# Reading a PLAT domain surface: a minibinder, residue by residue

The feature that stands out on this site is a tryptophan on a β-strand, broad and flat enough to give a helix something greasy to lie against. A second tryptophan follows it directly in the sequence, and arginines and a lysine sit not far away. The target is a PLAT domain-containing protein, and the binder is a small helical minibinder. PLAT domains are β-sandwich folds, often linked to contacts with lipids or other proteins.

Everything below, structures and outcomes alike, was computed: these are predicted shifts in binding, and nobody has measured them.

Target: MAIATRTLKDTKIATGSGAAGGKVTVLVNMNDNTTADSLVVDASGLAGHANGAKLDITRIWWALVQGTADDNTGWASLYFEGDTDVTAINLAGTGHYDGTAGKIENSATNTGATSGDIKLSAYGVSGYVMIELRKDESFTA

Starting design: MSKSSKHREIIKEAIENVIMIARDLKDIKPEDLVEMLRDFLNYYPEDDDAKYFKEILEDKEELFGDDDTDELVEFLEEELKQ

Structure prediction before any mutation:
Amino acid sequence: MAIATRTLKDTKIATGSGAAGGKVTVLVNMNDNTTADSLVVDASGLAGHANGAKLDITRIWWALVQGTADDNTGWASLYFEGDTDVTAINLAGTGHYDGTAGKIENSATNTGATSGDIKLSAYGVSGYVMIELRKDESFTA
Amino acid sequence: MSKSSKHREIIKEAIENVIMIARDLKDIKPEDLVEMLRDFLNYYPEDDDAKYFKEILEDKEELFGDDDTDELVEFLEEELKQ
Repeated sequence: MAIATRTLKDTKIATGSGAAGGKVTVLVNMNDNTTADSLVVDASGLAGHANGAKLDITRIWWALVQGTADDNTGWASLYFEGDTDVTAINLAGTGHYDGTAGKIENSATNTGATSGDIKLSAYGVSGYVMIELRKDESFTA
Repeated sequence: MSKSSKHREIIKEAIENVIMIARDLKDIKPEDLVEMLRDFLNYYPEDDDAKYFKEILEDKEELFGDDDTDELVEFLEEELKQ
């Protein structure tokens, strides 16, 4: 079964004084999944996308439980796609990243530009991940 | 929460996390959070707490507001006290 992903919010970069970057909220559902490199954010499908546009992770909430396999399972990895993928965070159990330590910046290198995609690998896990993302200034208003 | 539940702490933590999401993410619709939690509870289809929460979420869904999560949060917080 493929990982289920829903985009719950996709706003353009705001215009005007003090404008914040656009926001994206994505819900990922897993049901006893072991799946590598699942696309959970397709940057090119987002409002205001332009070549080289990136997303940073601002907050995450998750509740993950081990599926039916029991060898080093029950967790997921989020990462930014690039020439070489960059791990954003590894998730297990139930928790949240509330952003007080700062956003998780997309530092991946993209020699031919584009990407900004975010992928998830699931390792024998069920549950949900809710991801809040911020569009960088490379998106258009 | 049922004392016969085998996954009581896991389910409690997942519900507390939904409450946290509801307080922290403005503009998330209550129906999306209810669907997310219901899907989570389906991972434990034979657990007494999972069955209970799935049933009362379905019965009470129309009582939650369309535009904010306050009623859902109050409901979930009250149920966790049981």

The tryptophan is the target's W61, and its neighbor is W62. In the starting model, the binder's helix 1 ran past W61, T94 and Y128. The loop after it reached K9, L8 and T25, and helix 2 covered L27, V65, G127 and Y128, with acids near R6. Each mutant below was built on the working design, meaning the best one so far, and compared with it.

## The loop after helix 1, and helix 1 itself

The first mutant carried I28V, in the binder's loop. The mutation was predicted to be harmless, with binding essentially unchanged, so the working design stayed as it was. I28 had touched the target's L8 and T25, while V28 kept only L8. Both side chains are oily and differ by a single carbon, which is probably why so little changed.

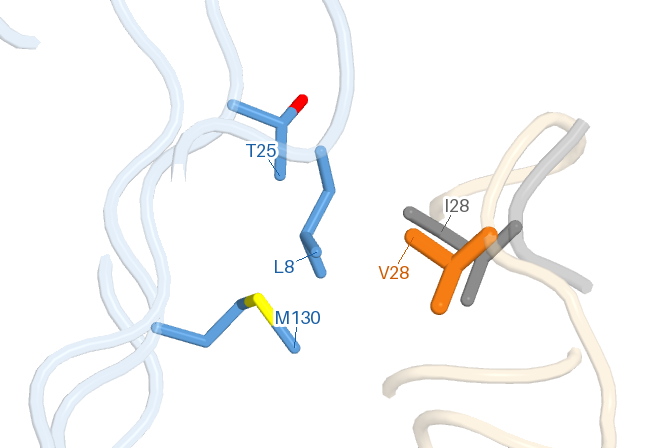
Close-up of I28V, with the old side chain in gray, the new one in orange and the target's L8, T25 and M130 in blue. These views use one predicted model apiece and draw its polar contacts as dashes; the text follows the consensus of the predictions, so the two can differ.

The next mutant was A14H, in the middle of helix 1. It was predicted to weaken binding by a large margin and was not kept. A14 had made a hydrogen bond to the target's Y128 through its own backbone, so its small side chain mattered mainly for the room it left. The model could not place H14 with confidence, so its contacts can't be read. A plausible reason is that histidine was too bulky for that spot.

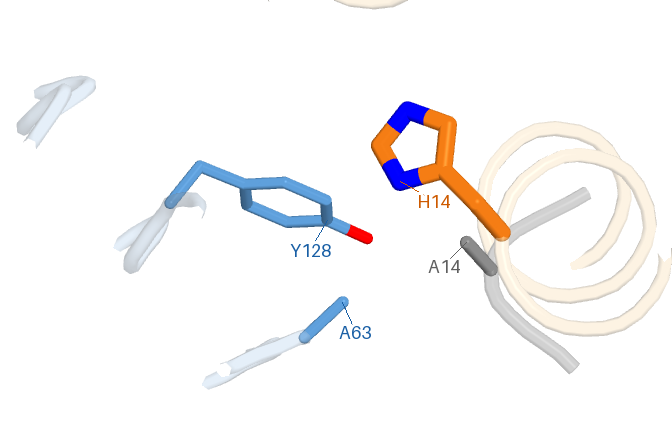
Close-up of A14H beside the target's A63 and Y128.

A triple mutant followed: D24V at the end of helix 1, I28V in the loop and D32A in helix 2. Together they were predicted to be severely harmful, and the working design was retained. D24 had bonded to R59 through its backbone and lain against W61, while D32 had formed a salt bridge with R6. The altered residues had no reliable placement in the model. I28V alone had been harmless, so suspicion falls on the loss of two acids near arginines, though this mutant can't say which one mattered, or whether both did.

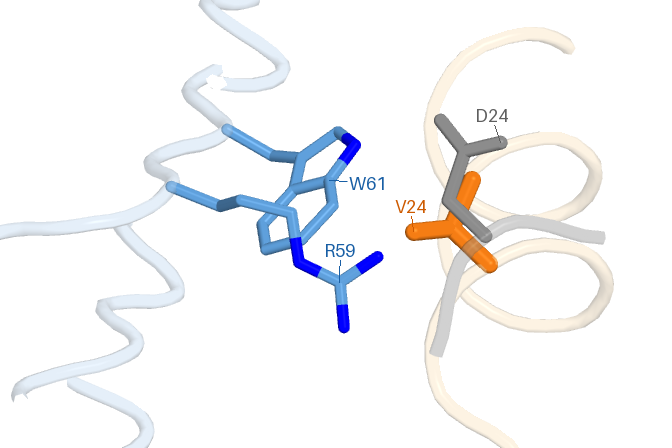
Close-up of D24V beside the target's R59 and W61.

## Helix 2 over V65 and G127

The next mutant combined M36F and Y43E in helix 2 with Y44V just beyond it. Binding was predicted to weaken greatly, and nothing was carried forward. M36 had covered L27, Y128 and M130. Y43 had bonded to the backbone of M30 and touched N31, S126 and G127, while Y44 had rested on V65. None of the three new side chains was positioned with confidence. Putting a charge in place of an aromatic ring may have hurt, but the three effects can't be separated.

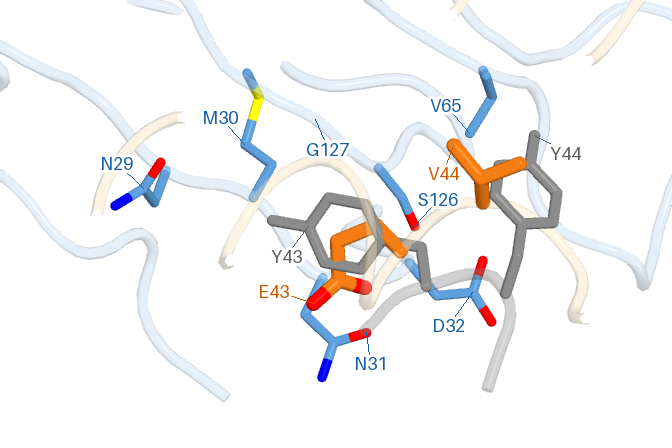
Close-up of Y43E and Y44V, with the target's N29, M30, N31, V65, S126 and G127 among the residues drawn.

I10V, near the start of helix 1, was predicted to make no real difference. The working design did not change. I10 had only grazed the target's V65, and V10 did the same. With so light a contact, trimming one carbon from an oily side chain probably had little to disturb.

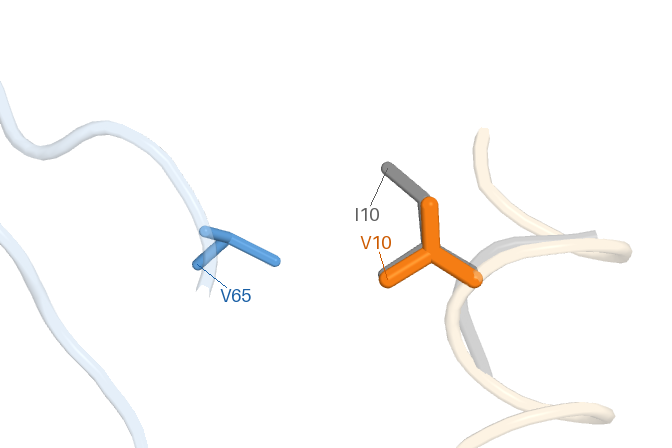
Close-up of I10V beside the target's V65.

Y43Q, back in helix 2, was another mutation predicted to be neutral, and it was not adopted. The tyrosine's bond to the backbone of M30 disappeared, along with its contacts to N31 and G127. In exchange, Q43 bonded to S126 and rested against it. One polar contact seems to have stood in for another, which suggests that the aromatic ring was not essential at this position.

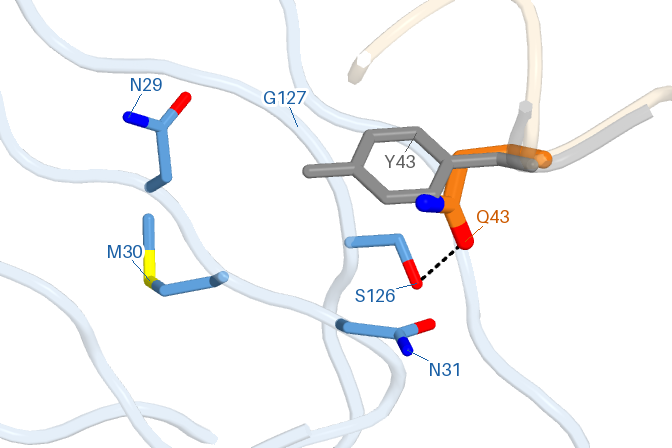
Close-up of Y43Q beside the target's N29, M30, N31, S126 and G127.

The following mutant changed F40, also in helix 2, to histidine. F40H was predicted to be strongly harmful, so F40 stayed. The phenylalanine had touched A63, V65, G127 and Y128, whereas H40 reached only A63 and Y128. Nearby, Y43 picked up a bond to the backbone of G127, but the overall prediction was still much poorer. Histidine is smaller and more polar than phenylalanine, so it was probably a weaker partner for this largely oily patch.

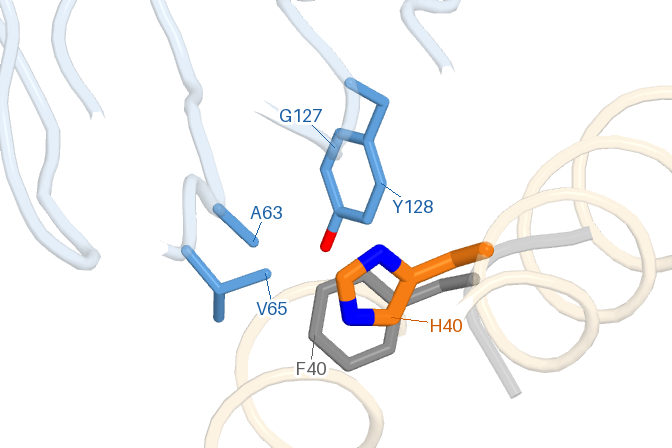
Close-up of F40H beside the target's A63, V65, G127 and Y128.

## The W61 side, from helix 1 into the loop

Next came A14I and I21R in helix 1, together with D27Q in the loop. The combination was predicted to weaken binding heavily and was dropped. I21 had sat against W61 and M130, and D27 had paired with K9 in a salt bridge. The model gave no trustworthy position for any of the three replacements. Arginine is long and charged, a doubtful substitute for isoleucine on an oily patch, and glutamine can't keep a salt bridge. Still, the blame can't be divided among the three.

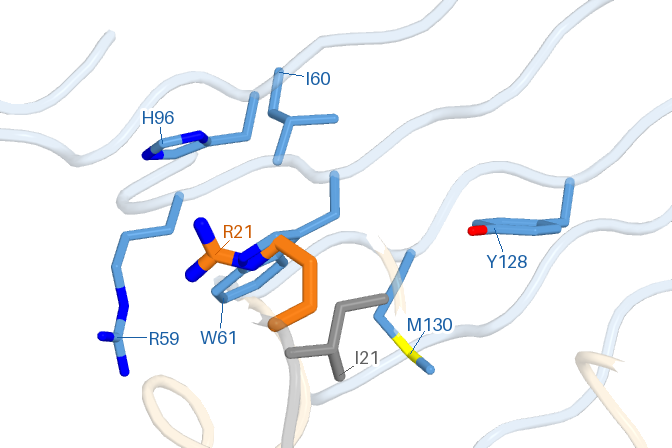
Close-up of I21R, the variant laid onto the earlier design's pose, beside target residues including R59, W61, H96, Y128 and M130.

L25M, at the start of the loop, was predicted to be harmful to a large degree, and L25 was kept. L25 had touched W61 alone. M25 kept that contact and added T25 and E132, yet the neighboring D24 lost its contact with W61. On a simple tally the methionine looked well placed, so the contacts don't really explain the size of the drop.

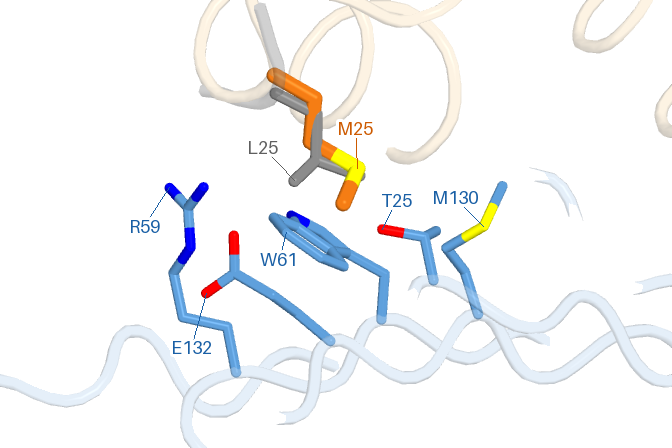
Close-up of L25M beside the target's T25, R59, W61, M130 and E132.

Another triple mutant joined E13Q in helix 1 to E35I and D39V in helix 2. It, too, was predicted to bind far more weakly, and the working design stood. Q13 still touched T94, just as E13 had. E35 gave up its salt bridge with R6, and I35 made only slight contact with R6 and N29. V39 moved more firmly against N29, but F40 lost Y128, and Y43 lost both its bond to the backbone of M30 and its contact with G127. Losing acidic charge near R6 may have contributed, though no single mutation can be held responsible.

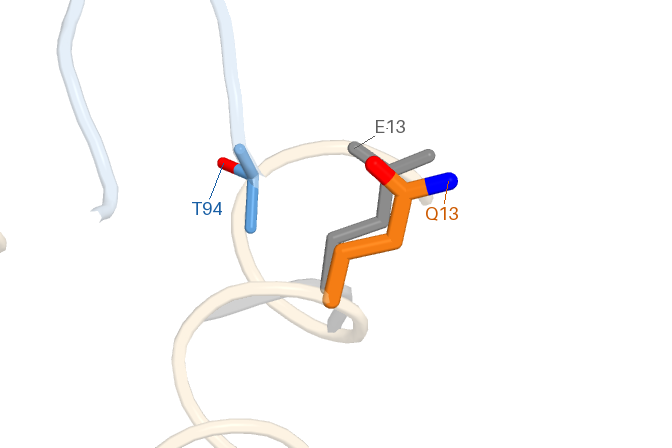
Close-up of E13Q beside the target's T94.

L25I returned to the start of the loop. This mutant was predicted to weaken binding clearly, though less drastically than L25M, and it was set aside. I25 still rested on W61, and I28 even gained a contact with M130. Nothing in those contacts accounts for the loss.

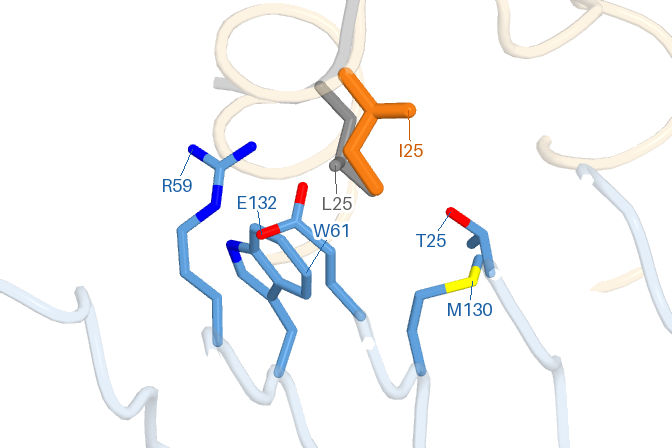
Close-up of L25I beside the target's T25, R59, W61, M130 and E132.

D24N, L25H and K26L changed three residues in a row, from the end of helix 1 into the loop. They were predicted to be very harmful as a set, and none was carried forward. D24 and L25 had both met W61, with D24 also bonded to R59 through its backbone, while K26 had no lasting contact with the target. The new residues could not be placed reliably. The set removed a negative charge near R59 and put a more polar side chain where leucine had met W61. Either change might have mattered, but they were not tested apart here.

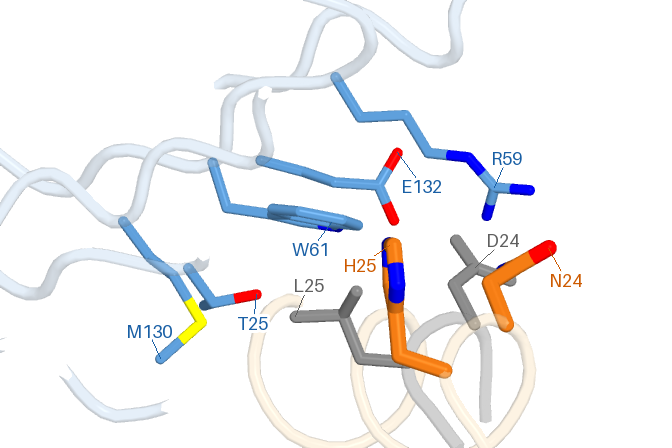
Close-up of D24N and L25H beside the target's T25, R59, W61, M130 and E132.

## The middle of helix 1, facing Y128

A14I was then modelled on its own. It was predicted to weaken binding plainly, so alanine remained in the working design. The isoleucine touched A63 and Y128, but the backbone hydrogen bond to Y128 was gone. I21 gained contact with Y128, and D24 gained hydrogen bonds to W61 and H96. Even with those additions, the prediction fell. As with A14H, extra bulk where alanine had fitted closely is the likeliest reason.

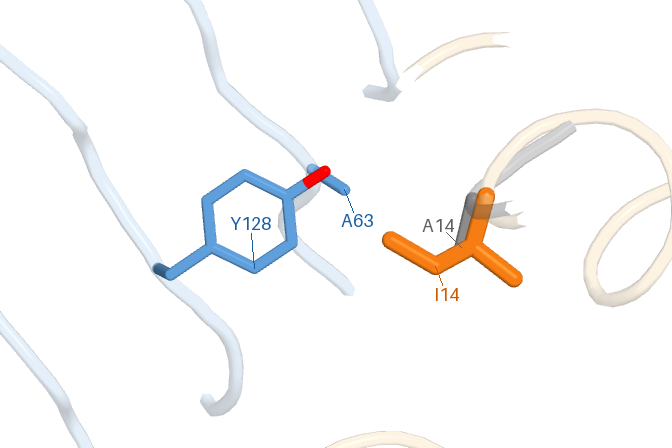
Close-up of A14I beside the target's A63 and Y128.

The next mutant combined V18I and I21F in helix 1 with F40S in helix 2. Binding was predicted to be much weaker, and the working design was left alone. V18 had only brushed Y128, I21 had covered W61 and M130, and F40 had spanned A63, V65, G127 and Y128. The model was unsure where all three new side chains went. Serine is small and polar, so losing the phenylalanine is a reasonable suspect, given F40H, but the two larger side chains in helix 1 can't be cleared.

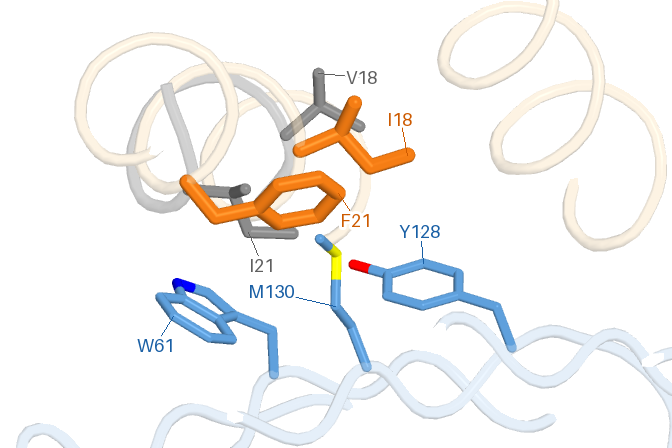
Close-up of V18I and I21F beside the target's W61, Y128 and M130.

N17V, one turn of helix 1 before I21, was predicted to strengthen binding clearly. It became part of the working design. N17 had used its side chain to bond to the backbone of W62 and had also touched T94. V17 gave up that bond and settled against W61 and Y128, while D24 gained a hydrogen bond to W61. An oily side chain probably suited these two aromatic residues better than a polar one. Because the mutation was made alone, the predicted gain belongs to it.

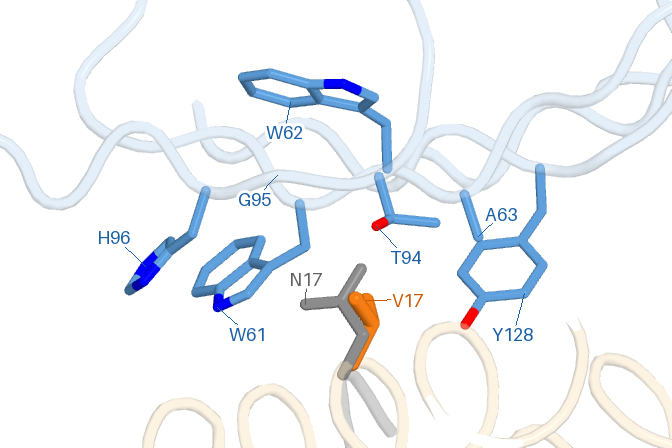
Close-up of N17V beside the target's W61, W62, A63, T94, G95, H96 and Y128.

## The charged loop and the far end of helix 2

With V17 in place, the next mutant carried L25P and D27A in the loop and E35D in helix 2. It was predicted to be badly harmful and was discarded. L25 had touched W61, D27 had paired with K9, and E35 had paired with R6. None of the replacements held on to the target, and D24 lost its links to R59 and W61 as well. Proline restricts the backbone, and alanine carries no charge to offer K9, so either could have contributed. The mutant doesn't show which did.

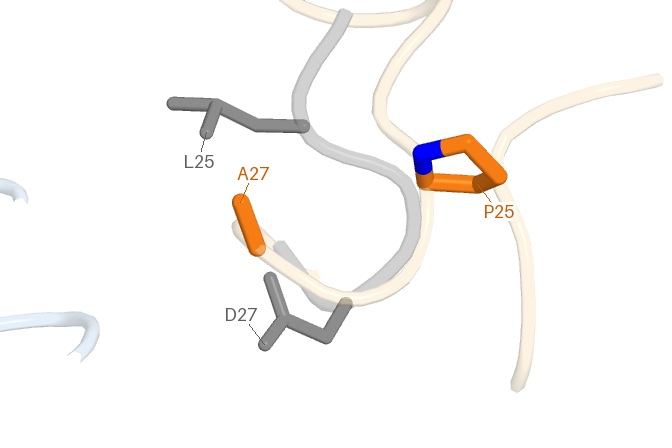
Close-up of L25P and D27A, with the old binder laid onto the new pose and no target residue close enough to be drawn.

The following mutant brought together D27E in the loop with D39N and Y43G in helix 2. As a set, these were predicted to be clearly helpful, and all three joined N17V in the working design. E27 touched L8, K9 and T25 and bonded to T25, although the salt bridge with K9 was no longer present. D39 had hardly met N29, whereas N39 touched N29, M30 and G127 and formed a backbone-to-backbone bond with G127. G43 kept only faint contacts. Elsewhere, V18 and I21 reached Y128, and D24 exchanged its backbone bond to R59 for a salt bridge. I28 lost L8, and E35 lost its salt bridge with R6. Removing the large tyrosine may have let helix 2 sit closer to G127, but the gain can't be assigned to any one mutation.

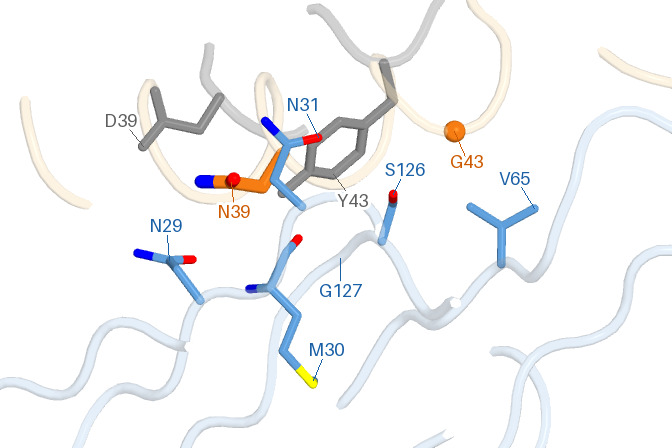
Close-up of D39N and Y43G beside the target's N29, M30, N31, V65, S126 and G127.

L25V in the loop was then combined with E46N in a later loop and E79L in helix 4. Binding was predicted to stay about level, so the working design was not updated. V25 kept W61 but lost M130. E27 regained a salt bridge with K9 while losing its contact and bond with T25, and M36 let go of M130. Positions 46 and 79 had no lasting contact with the target before or after. The gains and losses around the loop may have roughly balanced.

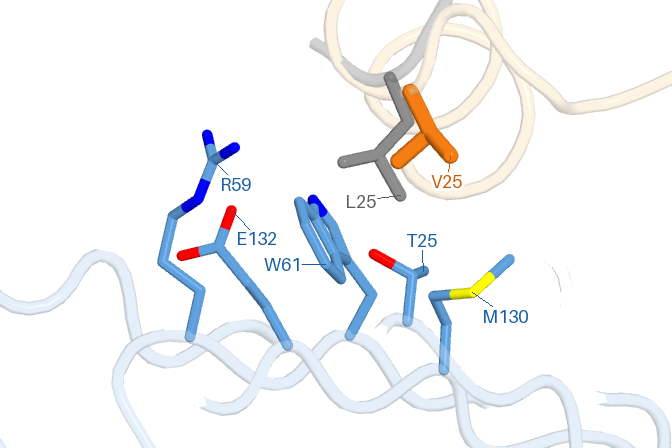
Close-up of L25V beside the target's T25, R59, W61, M130 and E132.

## The design that came out ahead

The best design overall was the starting sequence with N17V, D27E, D39N and Y43G. It was predicted to bind much more strongly than the start, and the model was confident in its interface.

Final design: MSKSSKHREIIKEAIEVVIMIARDLKEIKPEDLVEMLRNFLNGYPEDDDAKYFKEILEDKEELFGDDDTDELVEFLEEELKQ

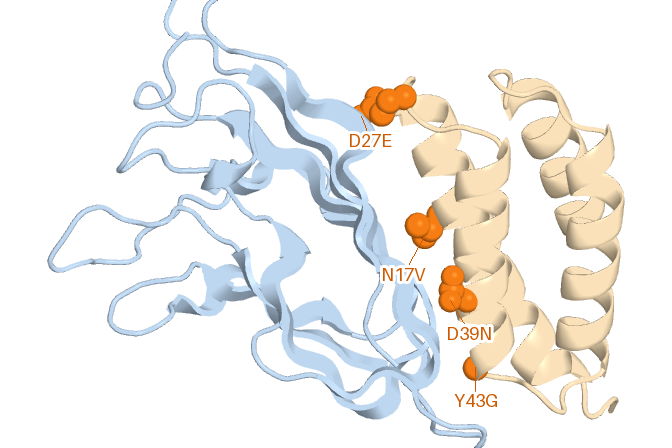
The whole final complex, with the target in pale blue, the binder in pale orange and the side chains that differ from the start shown as orange spheres.

## What this target wants from a binder

The predictions favor an oily stripe along helix 1. Position 17 did better with valine than with asparagine against W61 and Y128, and this is the clearest lesson because it was tested alone. Position 14 should stay small: isoleucine and histidine were each predicted to be harmful there. V18 and I21 appear to belong to the same oily surface, but their replacements were tested only in company.

At position 25, leucine is the safest choice. Methionine and isoleucine were each harmful alone, and histidine and proline appeared in sets that failed. Valine was tolerated in a later design alongside two distant mutations, so the position is not closed to every alternative.

Acids suit the edges of the site, where the target offers K9, R59 and R6. The predictions favor glutamate or aspartate at 27, and aspartate at 24 and 32. Sets that removed these charges did badly, though no such loss was tested alone. E35 is less certain, since the final design no longer used it to pair with R6.

On helix 2, position 40 needs a large, oily aromatic: histidine alone was costly, and serine appeared in a failed set. M36 makes broad contacts and is worth keeping, although only one replacement was modelled, as part of a set. Position 43 does not need its tyrosine. Glutamine was harmless, and glycine came in with the helpful set beside N39, whose backbone met G127. Glutamate at 43 is best treated with caution, as it was seen only in a failed set.

Valine at positions 10 and 28 made little difference when tested alone. What the predictions advise against is bulk at 14, polarity at 40, and giving up the acids that face the target's positive charges.